Target, an ABC transporter substrate-binding protein from Gammaproteobacteria: MILKLRLAFFCIILASAGTSKASPDQVVKSFHQALLEAMQIGSLEGRKKIIRNAVTKHFHTDTIARISLGRNWRTLEPKEQASYITLMQELIVSTYVSRFDTFNNQKFSVLTQAAITSNRTRVKSLLNTESETVNLDYQLINHKENWLIYDIVANGVSDLSLKRSNYASLFTKGGLEAVKTDIRNTIIKNQDP
Starting binder, a 90-residue minibinder: MIDFDDLLPNFSADDLDSPRMDPVREAYGPAFAADFDRIIDLALEGNAAAARRFLSSPDFRRRFDEWFPPDDPFGQRLFSAFEQFIEDYG

Backbone model:
């Protein structure tokens, strides 16, 4: 007589509603999933919607904006600060829409997570494409119990460091409006392949 | 004595929150790493006042002088880089 064993088929889905937030590696995985979903959408506006939702949810755009201007940030009036944060969000959205415009078998892999402090964590990851492997390392900060991305380091190059350097030069030459004009031009270029 | 000029030529305050600084952060044990990381945390949170209070505290200054004698050029550069990081990003 053959005894049939039926193994339990489902783990109970852990409900984490309202009490805990995503861990740093879960934030990065969620962002990667949004990029994969966006790459399967044919329309620019559809991709922008998916990526804007992910950036709003997972990026600390306030900190990115402030740090991108360094000490010049404190010379801005509050409404200038608010408008610059909004423009920075659209820059980030347009950048990822442009970089991830078509699915060509890209694969994201989270490798490790290492706490720096209780409030800062690094998540190392890989992007595999048909032609190369890119190290995508994320720096996240804990803000009010939410882990939020404030820098992405692609093959050792910090996106936030590039912004700091470029915008410091532009601000010296033509103030906030020079920086904002450069950002607007970059957004237009990112949306006009 | 570690020669950080060979490891980190031309570092600036803008490098302090990057993995490029890991050799410095890790060079003098967990207490130094904790102090380094505390300064960066406070600045990135926008809390310049607390970061300056920590940097100027007698306890921190004494520990810093133990890691870097007062006439050590690298220690002088690192301390100035902390001050600049707080001013720029705190």
């Amino acid at each position: 007589m053959i005894l049939k064993l039926r193994l339990a088929f489902f783990c109970i889905i852990l409900a984490s509603a309202g009490t805990s937030k995503a861990s740093p590696d879960q934030v990065v995985k969620s962002f990667h999933q949004a990029l994969l979903e966006a790459m399967q959408i044919g329309s620019l506006e559809g991709r922008k919607k998916i990526i804007r939702n992910a950036v709003t949810k997972h990026f600390h755009t306030d900190t990115i904006a402030r740090i991108s201007l360094g000490r010049n940030w404190r010379t801005l009036e509050p409404k200038e600060q608010a408008s610059y944060i909004t423009l920075m969000q659209e820059l980030i959205v347009s950048t990822y829409v442009s970089r991830f415009d078509t699915f060509n078998n890209q694969k994201f892999s989270v490798l490790t997570q290492a706490a720096i402090t209780s409030n800062r964590t690094r998540v190392k990851s890989l992007l595999n494409t048909e032609s190369e492997t890119v190290n995508l390392d994320y720096q996240l900060i804990n803000h009010k119990e939410n882990w939020l991305i404030y820098d992405i380091v692609a093959n050792g190059v910090s996106d936030l460091s590039l912004k700091r350097s470029n915008y410091a030069s532009l601000f010296t030459k033509g103030g906030l409006e020079a920086v904002k004009t450069d950002i607007r031009n970059t957004i237009i270029k990112n949306q006009d392949p | 004595m570690i020669d950080f000029d060979d490891l980190l030529p031309n570092f600036s305050a803008d490098d302090l929150d990057s993995p490029r600084m890991d050799p410095v952060r890790e060079a003098y044990g967990p207490a130094f790493a904790a102090d380094f990381d505390r300064i960066i945390d406070l600045a990135l949170e926008g809390n310049a006042a607390a970061a300056r209070r920590f940097l100027s505290s007698p306890d921190f200054r004494r520990r810093f002088d133990e890691w870097f004698p007062p006439d050590d050029p690298f220690g002088q550069r690192l301390f100035s880089a902390f001050e600049q990081f707080i001013e720029d990003y705190g």

The binder sat on a strikingly basic patch of the target. Arg66, Arg71, Arg74 and Arg164 came from helices, and Arg120, Arg122 and Lys124 from strands. Among them lay smaller or less polar features: Ile67, Gly70, Ile116, Thr117 and Tyr150. The binder answered largely with acids. Asp17, Asp22, Asp37, Asp41, Glu87 and Asp88 all formed salt bridges with target arginines, while Leu44 and Tyr89 packed on Ile67. Structures and outcomes alike are computer predictions; no binding was measured. Each variant below was compared with the reference, the best design up to that point.

The first variant combined Asp17Lys, Asp41Glu and Gly90Lys. In the reference, loop residue Asp17 paired with the target's Arg164, helix 2 residue Asp41 contacted Thr117 and Arg120, and Gly90 lay near Arg66 and Arg74. The variant ranked far lower, so the reference stayed. The model could not place it reliably, leaving its contacts unknown. Two new lysines facing a basic surface may have contributed, but the mutations were not separated.

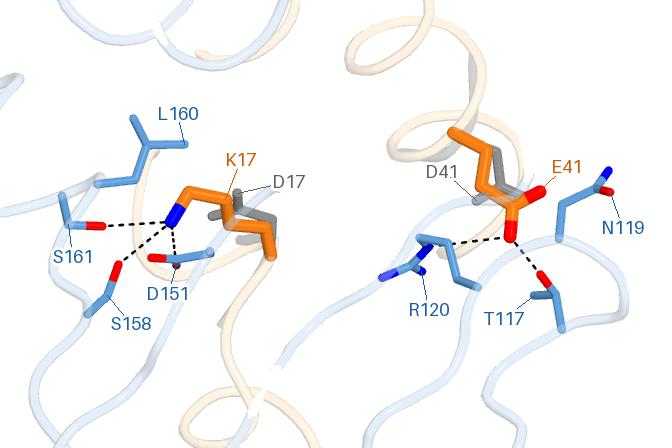
Close-up of Asp17Lys and Asp41Glu, with the old side chains in gray, the new ones in orange and target residues including Thr117, Arg120 and Ser161 in blue. The close-ups each come from a single predicted structure, whose polar contacts are dashed; a bond that most other predictions lack is treated as absent in the text.

Next came Arg25Phe alone. Arg25, on helix 1, sat near the target's Arg122, a pairing of like charges. The predicted effect was strongly negative, and the mutation was dropped. No reliable placement emerged. The listed contacts don't explain this result, since removing a like charge might have been expected to help.

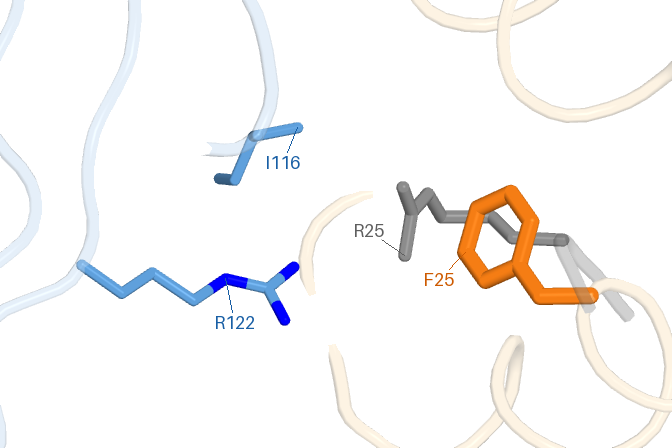
Close-up of Arg25Phe laid onto the earlier design's pose, with target residues Ile116 and Arg122.

Another variant joined Arg25Pro, Ile40Leu and Glu87Gln. Ile40, on helix 2, packed on the target's Arg120; Glu87, on helix 5, formed a salt bridge with Arg74 and a hydrogen bond to it through its own backbone. The combination was computed to be highly unfavorable, and the reference was kept. Its binding pose was too uncertain to read. Proline generally fits poorly inside a helix, which may have mattered, though the three changes came together.

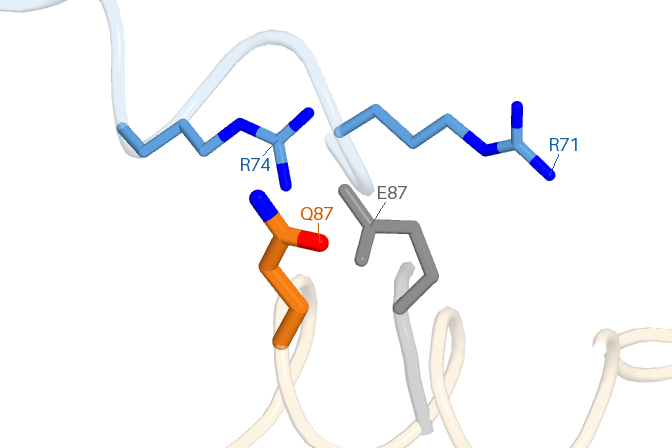
Close-up of Glu87Gln, with target residues Arg71 and Arg74.

Asp88Asn was then tried by itself. Asp88, on helix 5, formed a salt bridge with the target's Arg71 and a backbone-to-backbone hydrogen bond with it. The predicted effect was neutral, and Asp88 was retained. Asn88 kept the backbone bond but, being uncharged, lost the salt bridge. The surviving bond may be why little changed.

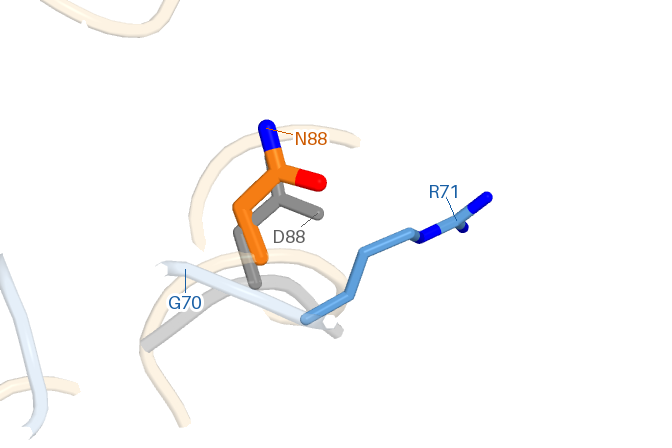
Close-up of Asp88Asn, with target residues Gly70 and Arg71.

Tyr89Glu changed the neighboring helix 5 residue. Tyr89 packed on the target's Ile67, Gly70 and Arg164, and its backbone hydrogen-bonded to Arg66. This variant ranked far below the reference, which remained in place. Where it would sit was unclear. A likely reason is that glutamate lacks the aromatic ring and brings a charge toward nonpolar Ile67.

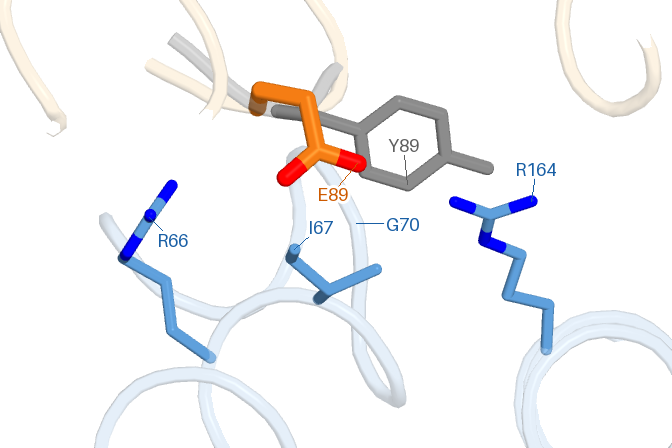
Close-up of Tyr89Glu laid onto the earlier design's pose, with target residues Arg66, Ile67, Gly70 and Arg164.

Glu87His replaced the acid that paired with the target's Arg74. It ranked level with the reference and was not carried forward. His87 kept the backbone hydrogen bond to Arg74 and packed on Arg71, but the salt bridge was gone. Elsewhere, Asp37 lost its salt bridge with Arg120, while Pro19 gained packing on Val153. These gains and losses may have roughly balanced.

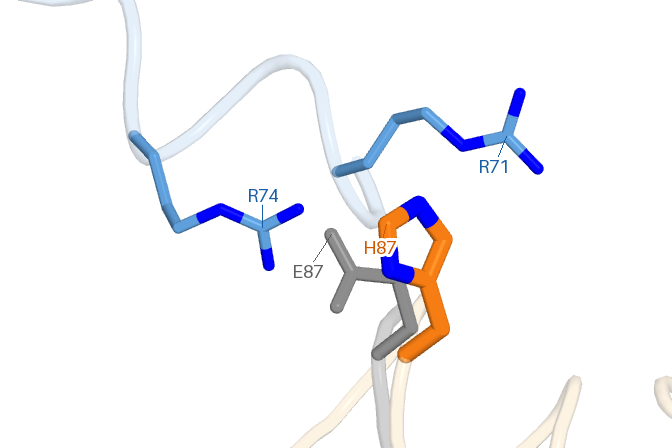
Close-up of Glu87His, with target residues Arg71 and Arg74.

Three mutations followed together: Arg25Lys, Glu87Ser and Asp88Gly. The old residues were the arginine near the target's Arg122 and the two acids paired with Arg74 and Arg71. The predicted effect was strongly negative, leaving the reference unchanged. The model settled on no trustworthy pose. Losing two negative charges opposite arginines may have hurt, but the contribution of each mutation is unknown.

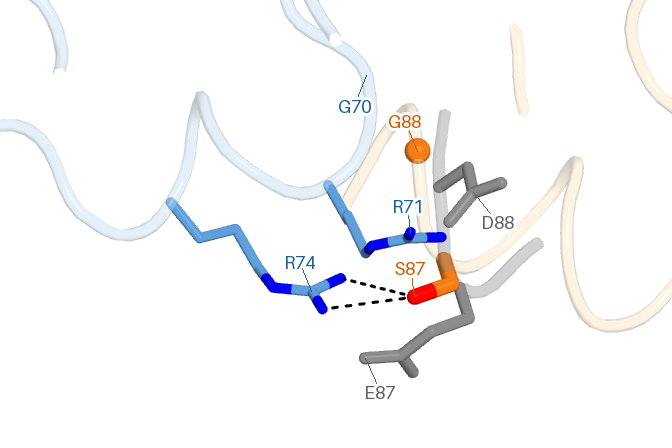
Close-up of Asp88Gly and Glu87Ser, with target residues Gly70, Arg71 and Arg74.

A further variant carried Asp14Glu, Ile40Glu and Asp88Gln. Asp14, in a loop, hydrogen-bonded to the target's Arg164 through its backbone; Ile40 packed on Arg120, and Asp88 paired with Arg71. It ranked far lower and was set aside. With no dependable placement, the contacts cannot say which change mattered, especially as Glu40 would have put an acid near an arginine.

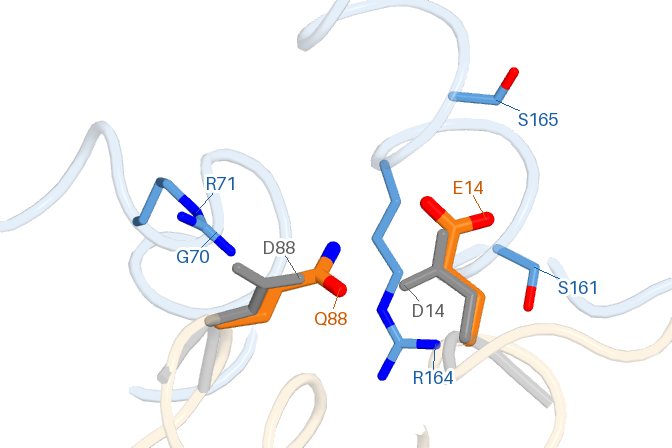
Close-up of Asp88Gln and Asp14Glu laid onto the earlier design's pose, with target residues Gly70, Arg71, Ser161, Arg164 and Ser165.

Asp17Gly, Gly46Glu and Gly90Glu were combined next. Asp17 bridged to the target's Arg164 and hydrogen-bonded to Gln139 through its backbone; Gly46 and Gly90 only skirted the arginines at 66 and, for Gly90, 74. This was computed to be highly unfavorable, so the reference stood. Again the pose was unreliable. Glycine at 17 removed a useful charge, one possible factor among three.

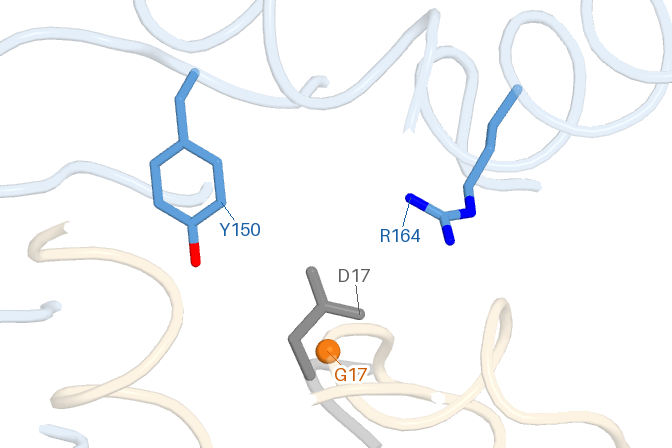
Close-up of Asp17Gly, with target residues Tyr150 and Arg164.

Pro19Ile, Leu44Ser and Tyr89Phe altered three packing residues. Pro19 lay on the target's Arg122, Leu44 on Ile67 and Tyr150, and Tyr89 on Ile67, Gly70 and Arg164. The variant ranked far lower, and none of its mutations was kept. Its position on the target could not be trusted. Serine is smaller and more polar than leucine, which might have weakened packing, but the trio was not dissected.

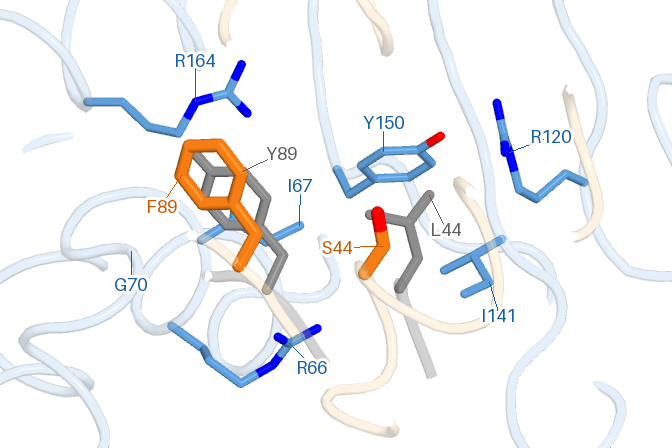
Close-up of Tyr89Phe and Leu44Ser, with target residues including Arg66, Ile67, Tyr150 and Arg164.

Asp17Glu tested a longer acid alone, in place of the one bridging to the target's Arg164. The predicted effect was positive, and Glu17 entered the reference. It hydrogen-bonded to and packed on Tyr150, while its backbone bonded to Arg122. The salt bridge with Arg164 passed to Asp88, although Asp88 lost its backbone bond with Arg71. The extra length of glutamate may have helped it reach Tyr150.

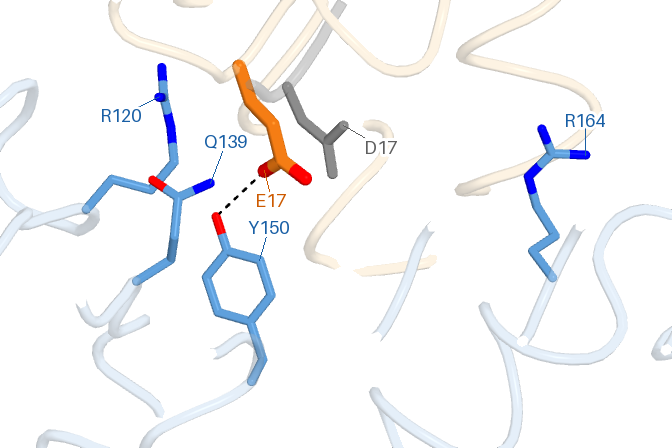
Close-up of Asp17Glu, with target residues Arg120, Gln139, Tyr150 and Arg164.

On that new reference, Glu45Ile, Trp67Tyr and Asp88Glu were combined. Glu45 only brushed the target's Arg66 and Asn119, Trp67 had no steady contact, and Asp88 bridged to Arg71 and Arg164. The variant ranked higher, and all three mutations were carried forward. Glu88 kept its salt bridge with Arg71, packed on it and hydrogen-bonded to its backbone. A longer acid may suit this spot, but the gain cannot be assigned to one mutation.

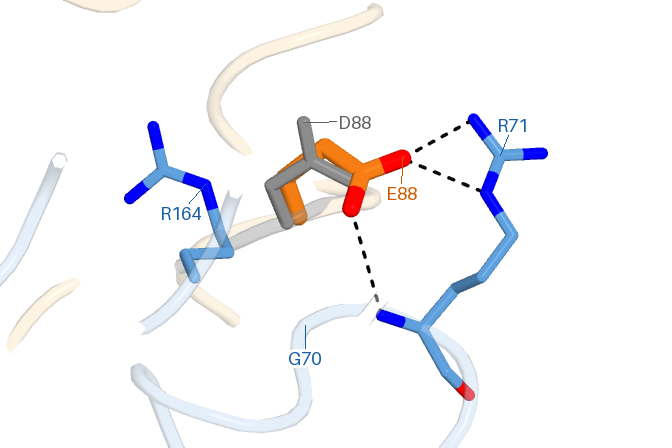
Close-up of Asp88Glu, with target residues Gly70, Arg71 and Arg164.

Glu17Asp and Pro19Tyr were then paired. Glu17 contacted the target's Arg122 and Tyr150, and Pro19 packed on Arg122. The pair was computed to be favorable, and both mutations joined the reference. Asp17 now bridged to Arg120 and hydrogen-bonded to Gln139 and Tyr150. Tyr19 packed on Arg122, Lys124 and Asp137, perhaps because its large aromatic side chain covers more surface. The two effects were not separated.

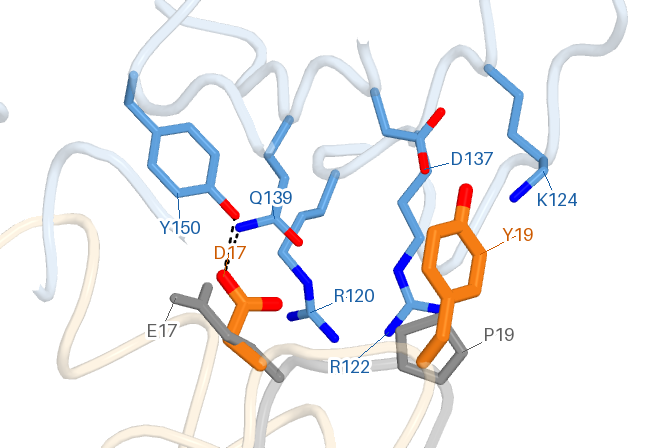
Close-up of Glu17Asp and Pro19Tyr, with target residues Arg120, Arg122, Lys124, Asp137, Gln139 and Tyr150.

Ile40Val and Glu88Arg came next. Ile40 packed on the target's Arg120; Glu88 bridged to Arg71 and Arg164. The predicted effect was strongly negative, and the reference held. Val40 still packed on Arg120, but Arg88 now sat near Arg71 with the same charge, keeping only a backbone bond. That repulsion is a plausible cause, though both mutations were present.

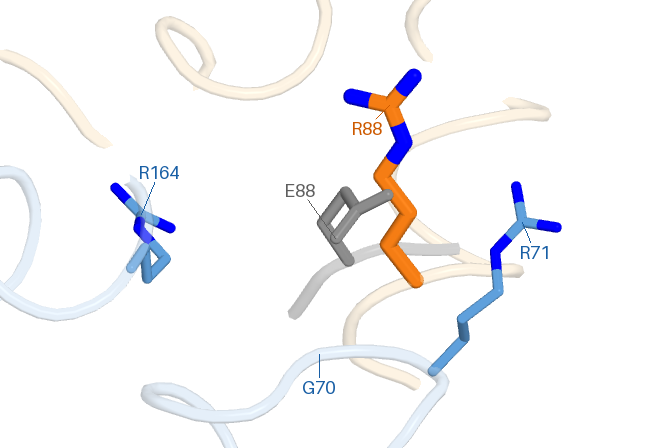
Close-up of Glu88Arg, with target residues Gly70, Arg71 and Arg164.

Finally, Arg25Ile was tested alone. In this reference, Arg25 hydrogen-bonded to the backbone of the target's Ile116, despite lying near Arg120. The variant ranked far lower and was rejected. Ile25 made no steady contact, and Tyr19 lost its packing on Lys124. Isoleucine's nonpolar side chain cannot replace the hydrogen bond, a likely part of the loss.

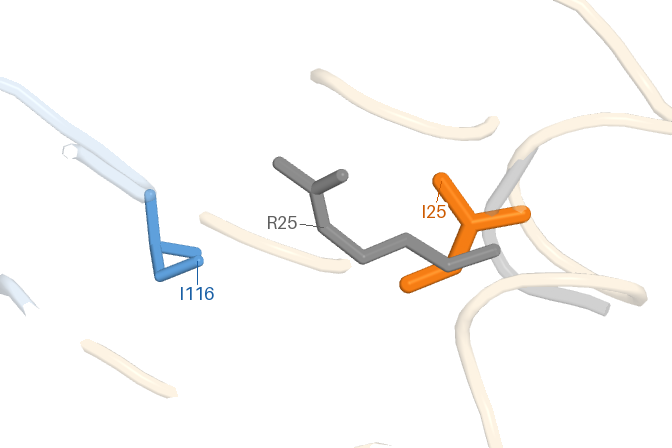
Close-up of Arg25Ile, with target residue Ile116.

The best design was therefore the reference carrying Pro19Tyr, Glu45Ile, Trp67Tyr and Asp88Glu, with aspartate again at 17. It ranked far above the starting binder by prediction.
Final binder: MIDFDDLLPNFSADDLDSYRMDPVREAYGPAFAADFDRIIDLALIGNAAAARRFLSSPDFRRRFDEYFPPDDPFGQRLFSAFEQFIEEYG

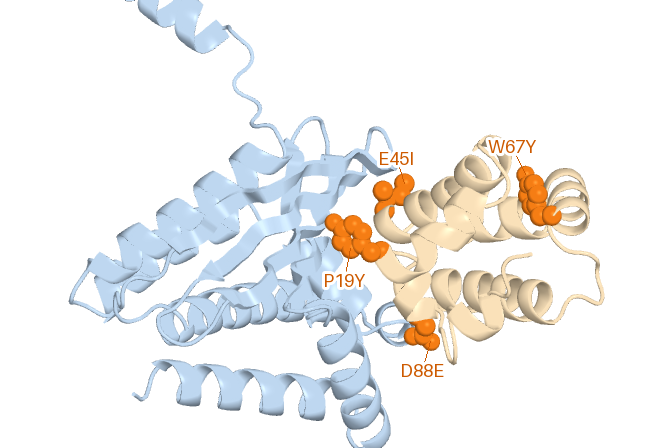
The whole final complex, with the target in pale blue, the binder in pale orange and side chains that differ from the start as orange spheres.

For this target, the predictions favor a binder that meets the arginine-rich patch with well-placed acids. Asp14, Asp17, Asp22, Asp37, Asp41, Glu87 and Glu88 carry that role in the final model, though 22 and 37 were never varied. Position 17 favored an acid, with the better length seeming to depend on its surroundings. At 87, histidine was tolerated; at 88, asparagine was too, while arginine appeared in a poor combination.

Packing matters as well. Tyr89 looks important, since glutamate there was predicted to be very damaging. Tyr19 and Leu44 offer useful contact surface, and Ile40 packs on Arg120, but their replacements were tested only in combinations. Arg25 deserves keeping despite its basic neighbors: both phenylalanine and isoleucine, each tested alone, ranked far lower. The predictions advise against adding positive charge opposite the arginines, yet extra acids are no guaranteed remedy: the variants that put glutamate at 40, or at 46 and 90, also fared poorly, for reasons that remain unresolved.